The target is the bacterial ribosomal RNA large subunit methyltransferase H, with the sequence: MKITILAVGRLKEPHWRAAQREYLERLEHFAKLELRELEEDAQFLAQLPAGAKLVLLDEKAPSIDSEAWAAQVIGEAEMRFGAKGLVFAIGGADGLPEALRALAWKSISFGRATLPHRLARIVLLEQIYRAFTILRGLPYHRGG

The starting design is a helical minibinder of 64 residues: MTAEERAKELHIVYVYLVERGADAGPVMRGTILAMKDPAIKEALRKRFKRNGYGHLYDDLAAAS

A model of the two together, with the target as the first chain:
Amino acid sequence: MKITILAVGRLKEPHWRAAQREYLERLEHFAKLELRELEEDAQFLAQLPAGAKLVLLDEKAPSIDSEAWAAQVIGEAEMRFGAKGLVFAIGGADGLPEALRALAWKSISFGRATLPHRLARIVLLEQIYRAFTILRGLPYHRGG
Amino acid sequence: MTAEERAKELHIVYVYLVERGADAGPVMRGTILAMKDPAIKEALRKRFKRNGYGHLYDDLAAAS
């Protein structure tokens, strides 16, 4: 399955770039994963992969647990959408464009009020990895 | 960005992952250990202790 992550903002700090790379390397075993950094929210529509299902990371959306991430996001996408896969959109401080919301298959929050937007990708990458470990029966997730 | 601001970001992200049941240890342990600035390390230690995660920080530092 292909997974594309579109995130507004550059991750400049070497320690955060290393954390991002670690998760991307772990995810290579499960999916074709690409992360693209956008300079501004207006670029989302032009960067959407054709045919991929759109998931918005939206602070105003409901949060879900790791089992729901595994079954209802990653697992459902593998079963129903095939090679076209998923695109995740992480907006900047000003949020996501309204036109993008109309295209969303799902909108999900992480439930925290204070996560810096440029670092939401780190949490997203771990959540996707955790979802794959649940689906594959691998020792990682311990329930939450 | 100040040492305190960097420590705040690390603490927020790491605690967020741990509260969701993540074993973020290998990634965050390597990130914390790659920081050479003792002011950032001390600010991070104080934040973990102040917010009730003192044992988590000690475990991460001891694994280094």
């Amino acid at each position: 399955m292909k997974i594309t992550i579109l995130a507004v903002g550059r991750l400049k700090e070497p320690h955060w770039r290393a954390a991002q790379r670690e998760y991307l390397e772990r995810l290579e075993h499960f999916a074709k994963l690409e992360l693209r950094e956008l300079e501004e929210d207006a670029q989302f529509l032009a960067q959407l992969p054709a045919g991929a299902k759109l998931v918005l990371l939206d602070e105003k959306a409901p949060s879900i647990d790791s089992e729901a991430w595994a079954a209802q996001v990653i697992g459902e996408a593998e079963m129903r959408f095939g090679a076209k896969g998923l695109v995740f959109a992480i907006g900047g401080a000003d949020g996501l464009p309204e036109a993008l919301r109309a295209l969303a298959w799902k909108s999900i929050s992480f439930g925290r009020a204070t996560l810096p937007h440029r670092l939401a990708r780190i949490v997203l990458l771990e959540q996707i990895y955790r979802a794959f470990t649940i689906l594959r029966g691998l020792p990682y997730h311990r329930g939450g | 960005m100040t040492a305190e601001e960097r420590a705040k970001e690390l603490h927020i992200v790491y605690v967020y992952l741990v509260e969701r049941g993540a074993d973020a240890g290998p990634v965050m342990r390597g990130t914390i250990l790659a920081m050479k600035d003792p002011a950032i390390k001390e600010a991070l230690r104080k934040r973990f202790k102040r917010n009730g995660y003192g044992h988590l920080y000690d475990d991460l530092a001891a694994a280094s």

The site is largely helical. The target offers a nonpolar surface that includes Trp16, Ala19, Phe110, Pro116, Leu119 and Val123, along with His15, Tyr23, Tyr140 and the charged Glu13, Glu22, Arg26, Arg118, Glu126 and Arg130. The binder meets it with its first two helices and the loop between them. All structures and changes in binding described here are computed predictions, not experimental observations. Each design is made from and compared with the reference, the best binder so far, which is initially the starting design.

The first design carries p.Val27Met in helix 2, and predicted affinity is essentially unchanged. Valine lies against target Ala19, Glu22 and Tyr23, while methionine keeps only Ala19 and Tyr23. The longer chain seems tolerated without adding anything, and valine stays.

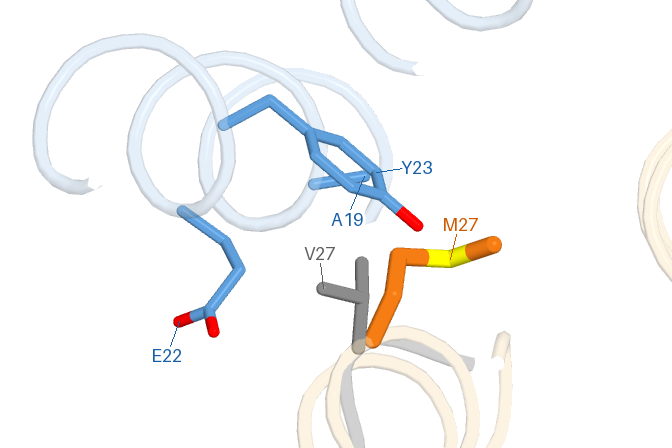
The edit p.Val27Met beside target Ala19, Glu22 and Tyr23, with the old side chain gray, the new one orange and target residues blue. Dashes in these pictures mark polar contacts in a single prediction; some don't hold up in repeat predictions, and the text doesn't count them.

Combining p.Gly30Ala, p.Arg50Glu and p.His55Asp leaves the prediction about level. The new alanine in helix 2 only grazes target Ala18 and Glu22, and binder positions 50 and 55, in helices 3 and 4, make no lasting contact before or after. The backbone of binder Gly21 loses its hydrogen bond to target Arg130. The reference stands.

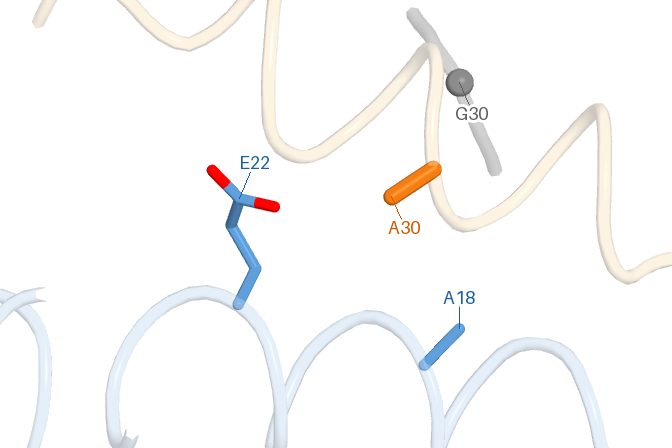
The edit p.Gly30Ala beside target Ala18 and Glu22.

With p.Glu9Lys in helix 1, the binder is predicted to bind worse. The glutamate rests on target Pro116 and Leu119 and forms a salt bridge with Arg118, although it also lies near the acidic Glu13. The lysine variant cannot be placed reliably, so repulsion from target Arg118 is only a plausible explanation.

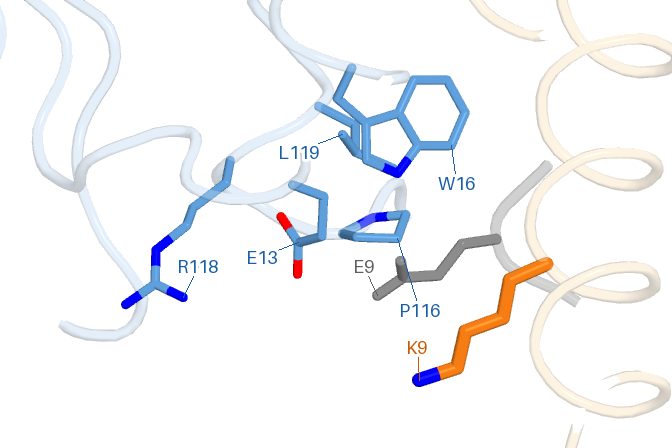
The edit p.Glu9Lys among target Glu13, Pro116, Arg118 and Leu119.

The set p.Tyr16Glu, p.Leu17Asp and p.Ala22Gln is disfavored by the calculation. In the reference, binder Tyr16 hydrogen-bonds to the backbone of target Phe110 and joins binder Leu17 in covering target Val123, while the loop alanine touches target Glu126. No dependable pose emerges for the variant. Carboxylates are costly to bury and probably suit this nonpolar patch poorly, though no edit is isolated.

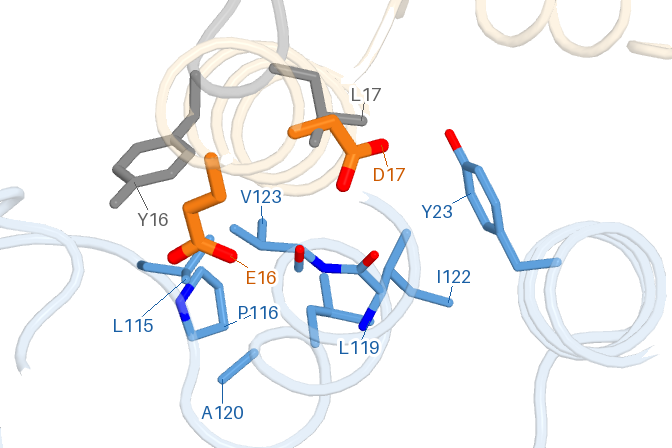
The edits p.Tyr16Glu and p.Leu17Asp, laid onto the reference pose, near target Leu115, Leu119 and Val123.

Predicted affinity falls with p.Leu17Lys, p.Glu19Leu and p.Arg20Glu, all in helix 1. They replace, respectively, a leucine lying on target Val123 and Glu126, a glutamate paired with target Arg112 and an arginine hydrogen-bonded to target Gln127. The variant's placement is uncertain, and any of these changes could be responsible.

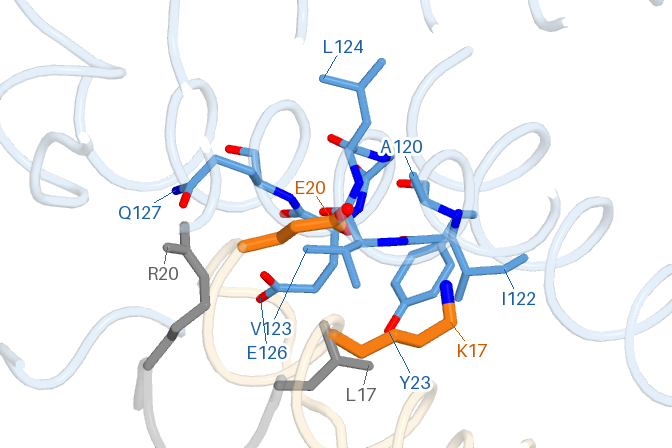
The edits p.Arg20Glu and p.Leu17Lys, laid onto the reference pose, near target Val123, Glu126 and Gln127.

The pair p.Arg6Gln and p.Ile12Leu, also in helix 1, is predicted to bind far better. Where arginine forms a salt bridge with target Glu13, glutamine hydrogen-bonds to Glu13, His15 and Trp16, perhaps because an amide can both donate and accept. Binder position 12 trades light contact around target Leu115 for light contact with Leu119, and binder Glu9 no longer sits close to target Glu13. The credit cannot be divided, and both edits enter the reference.

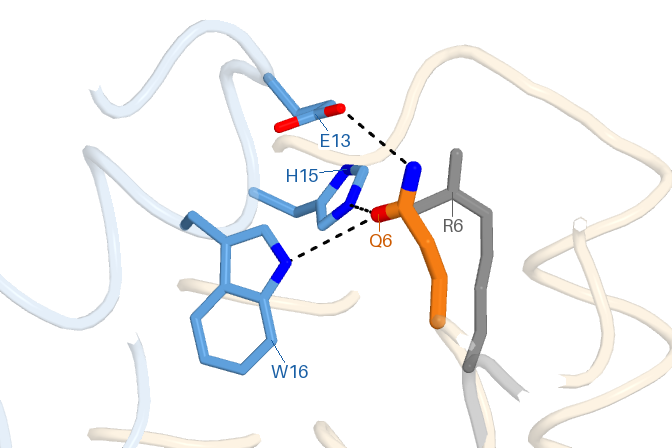
The edit p.Arg6Gln beside target Glu13, His15 and Trp16.

A design with p.Ala22Leu and p.Thr31Val is far inferior by the score. The loop leucine reaches beyond target Glu126 to Arg130 and Tyr140, and binder Arg20 loses a salt bridge with target Glu126. In helix 2, position 31 exchanges target His15 for Ala19. Nonpolar bulk may disturb the loop's polar surroundings, but this design alone cannot separate the edits.

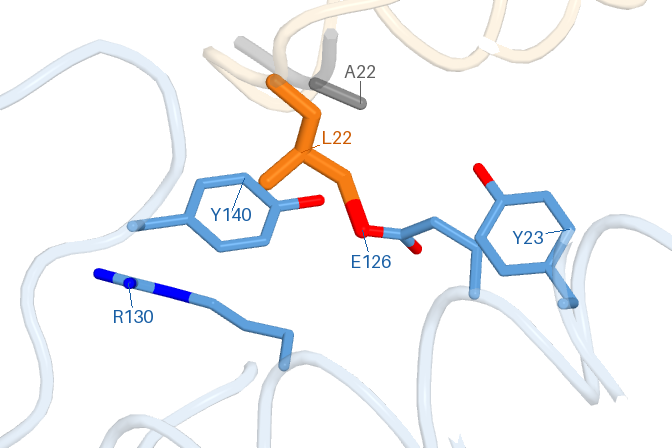
The edit p.Ala22Leu beside target Glu126, Arg130 and Tyr140.

When p.Thr31Val comes with p.His11Phe and p.His55Asp, predicted affinity rises. Valine again contacts target Ala19 in place of threonine's contact with His15, a reasonable match of nonpolar groups. Binder positions 11 and 55 stay off the target, though they could act through the fold, and binder Gln6 lets go of target Glu13. All three edits are carried forward.

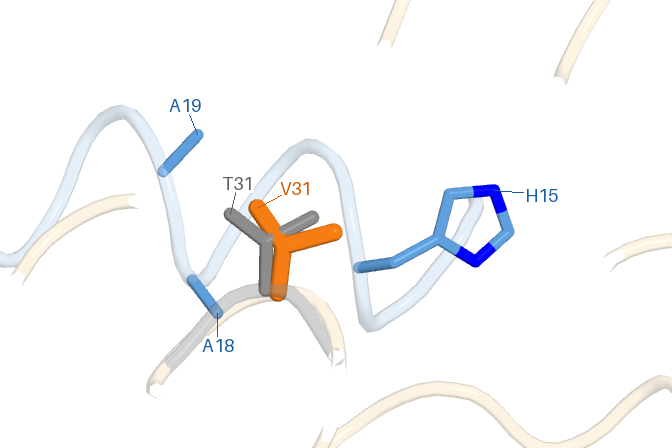
The edit p.Thr31Val beside target His15, Ala18 and Ala19.

The single edit p.Met35Glu in helix 2 is strongly disfavored by the calculation. Glutamate keeps methionine's contact with target His15 and adds a hydrogen bond to it, while binder Lys36 leaves target Pro14. The new bond may not repay the cost of stripping water from a charge, and methionine is retained.

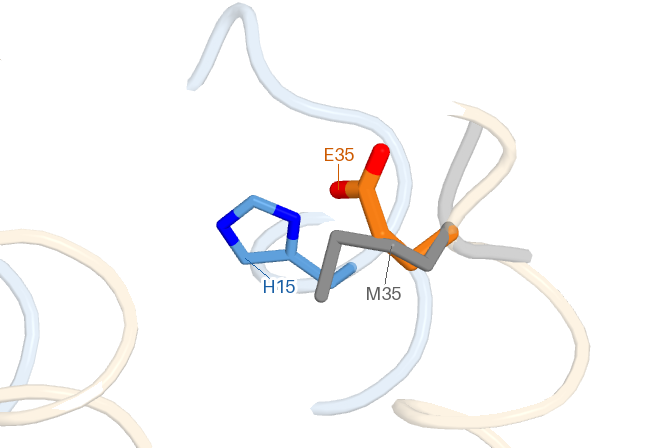
The edit p.Met35Glu beside target His15.

On its own, p.Gly30Ala makes the design far more likely to bind, by the model. Glycine only brushes target Ala18, whereas alanine settles against His15 and the pose shifts. Binder Glu9 regains target Leu119 and binder Tyr16 gains target Ala113, although binder Gln6 loses its bond to target His15. A methyl group may steady helix 2 and improve its fit. Since the same edit brought no gain earlier, on another background and with other edits, its benefit appears to depend on context. This design becomes the reference.

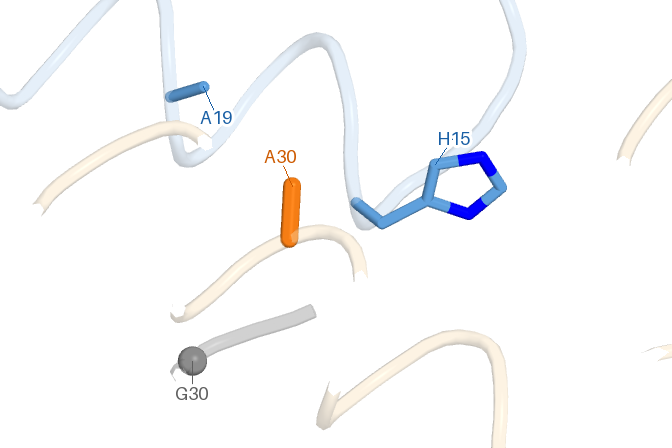
The edit p.Gly30Ala near target His15 and Ala19, with the old binder laid onto the new pose.

With p.Ala24Met, p.Pro26Glu and p.Arg29Glu in helix 2, predicted affinity falls sharply. Binder Glu26 keeps the proline's packing and pairs with target Arg26, but lies near the like charge of target Glu22. Binder position 29 loses its salt bridge with that same glutamate, and the methionine finds no stable partner. Added negative charge around target Glu22 is a likely burden.

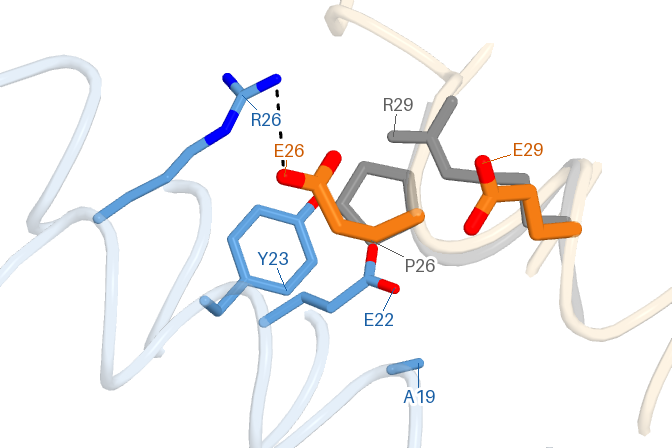
The edits p.Pro26Glu and p.Arg29Glu beside target Ala19, Glu22, Tyr23 and Arg26.

The pair p.Asp23Leu and p.Pro26Asp is predicted to bind far worse. In the reference, the loop aspartate makes backbone hydrogen bonds to target Tyr23, Glu126 and Tyr140 and a salt bridge with Arg26; leucine offers only packing. Binder Asp26 takes over the salt bridge but gives up the proline's broad contact with the target helix. The pose shifts, and binder Glu9 parts from target Arg118. Relocating the charge apparently cannot replace the original arrangement.

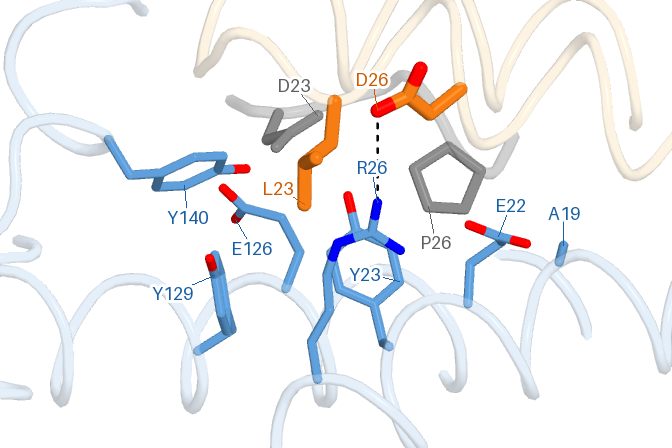
The edits p.Asp23Leu and p.Pro26Asp among target Tyr23, Arg26, Glu126 and Tyr140.

Together, p.Leu12Tyr and p.Arg29Asn give a design that is inferior by the score. Position 12 moves from target Pro116 to Leu115, which binder Tyr16 ceases to touch. Asparagine holds target Glu22 by a hydrogen bond in place of arginine's salt bridge. Either competition between the tyrosines or the lost charge pair could explain the result.

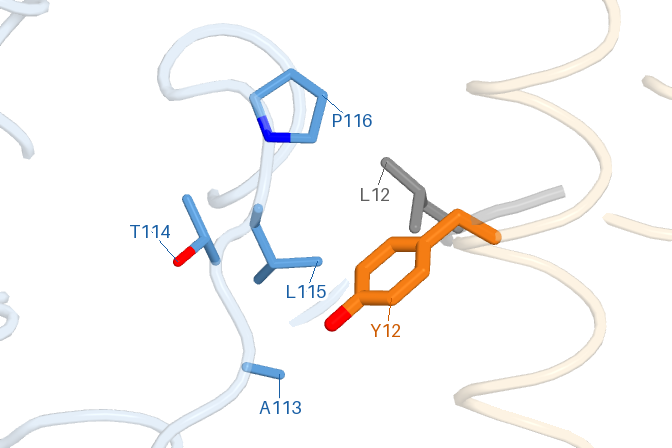
The edit p.Leu12Tyr beside target Leu115 and Pro116.

The calculation neither favors nor disfavors the combination of p.Leu12Val, p.Ala22Arg and p.Arg29Met. Valine touches target Leu115 instead of Pro116, and methionine abandons target Glu22, but the new loop arginine forms a salt bridge with target Glu126 and a hydrogen bond to Gln127. Gains and losses may cancel, and the reference is kept.

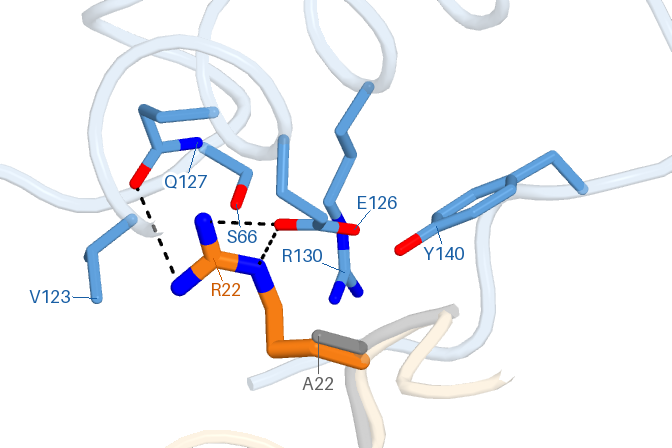
The edit p.Ala22Arg beside target Glu126, Gln127 and Arg130.

Introducing p.Glu9Met and p.Leu10Ile makes binding much less likely, by the model. Methionine lies on target Trp16 and Pro116 but cannot pair with Arg118, while isoleucine adds target His15 to the existing contact with Trp16. In the shifted pose, binder Tyr16 loses its hydrogen bond to target Phe110. Taken with the lysine variant, this suggests that position 9 needs its negative charge.

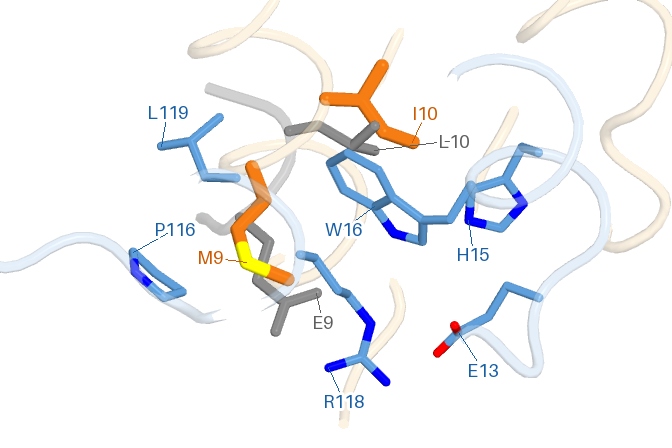
The edits p.Glu9Met and p.Leu10Ile among target His15, Trp16, Pro116 and Arg118.

With p.Ala22Met alone, predicted affinity drops steeply. Like leucine, methionine extends past target Glu126 to Arg130 and Tyr140, and here binder Asp23 stops packing against target Tyr140. Size alone is an unlikely cause, since arginine is tolerated in combination. The difficulty seems to be nonpolar bulk directed into this polar corner.

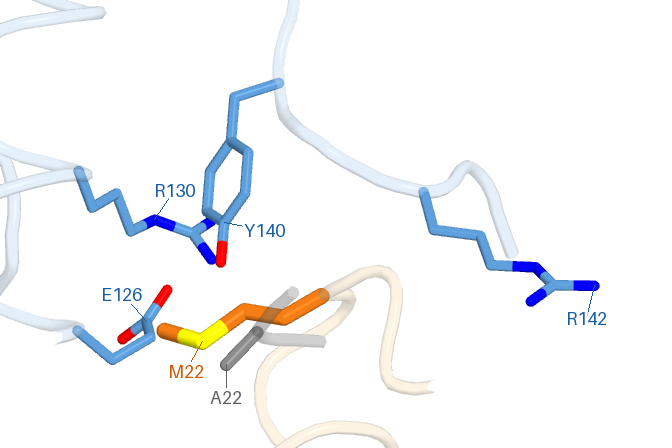
The edit p.Ala22Met beside target Glu126, Arg130 and Tyr140.

The edit p.Val27Ile yields a design predicted to bind worse. In the current reference the valine rests on target Trp16, whereas isoleucine meets Tyr23 and Ile122 instead. The smaller residue may fit this pose better, but the contacts do not show why, and methionine was neutral in the starting design.

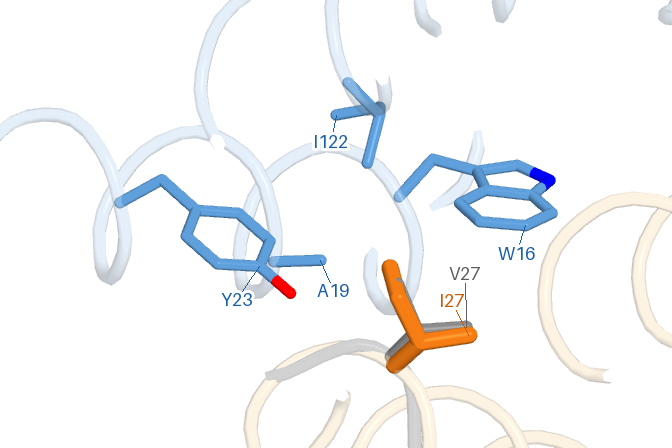
The edit p.Val27Ile among target Trp16, Tyr23 and Ile122.

The set p.Ala22Ser, p.Asp23Tyr and p.Val27Met is heavily disfavored by the calculation. Serine adds hydrogen bonds to target Glu126 and Tyr140, but the new tyrosine only skims target Tyr23, Arg26 and Tyr140, all bonding partners of the aspartate. Methionine exchanges target Trp16 for Ala19, Glu22 and Tyr23, and the pose shifts. Loss of the aspartate is again a plausible cause, though it is never tested alone.

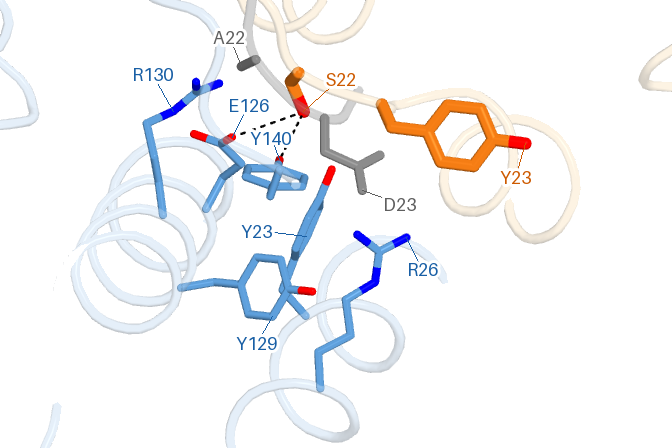
The edits p.Asp23Tyr and p.Ala22Ser among target Tyr23, Arg26, Glu126 and Tyr140.

The best design overall carries p.Arg6Gln, p.His11Phe, p.Ile12Leu, p.Gly30Ala, p.Thr31Val and p.His55Asp. It is predicted to bind far better than the start, with a confidently modelled interface, and its sequence is: MTAEEQAKELFLVYVYLVERGADAGPVMRAVILAMKDPAIKEALRKRFKRNGYGDLYDDLAAAS

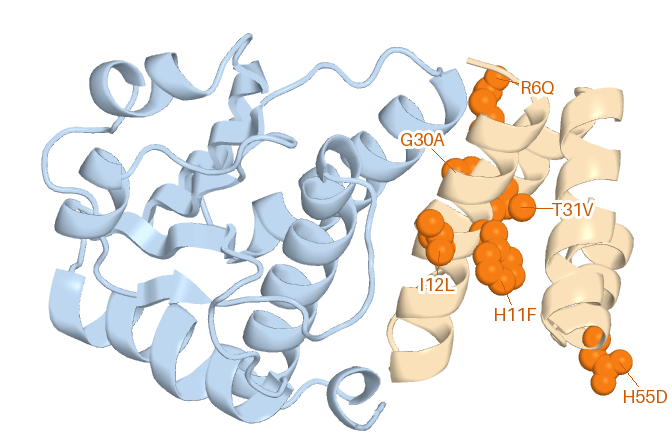
The final complex, with the target pale blue, the binder pale orange and side chains that differ from the start as orange spheres.

Against this target, the predictions favor nonpolar packing flanked by matched charges. In helix 1 they favor glutamate at position 9 for target Arg118, aliphatic residues at 10, 12 and 13 over target Trp16, Pro116 and Leu119, tyrosine at 16 for the backbone of target Phe110, and leucine at 17. Glutamine at 6 is favored jointly with leucine at 12. In the loop they prefer alanine at 22 and aspartate at 23, which pairs with target Arg26. In helix 2 they favor compact residues, namely Pro26, Val27, Ala30 and, in combination, Val31, with arginine at 29 facing target Glu22. They disfavor nonpolar bulk at binder position 22, lysine at 9, isoleucine at 27 and glutamate at 35, as well as combinations that put charges at 16 or 17, place an acid at 26 or remove the loop aspartate.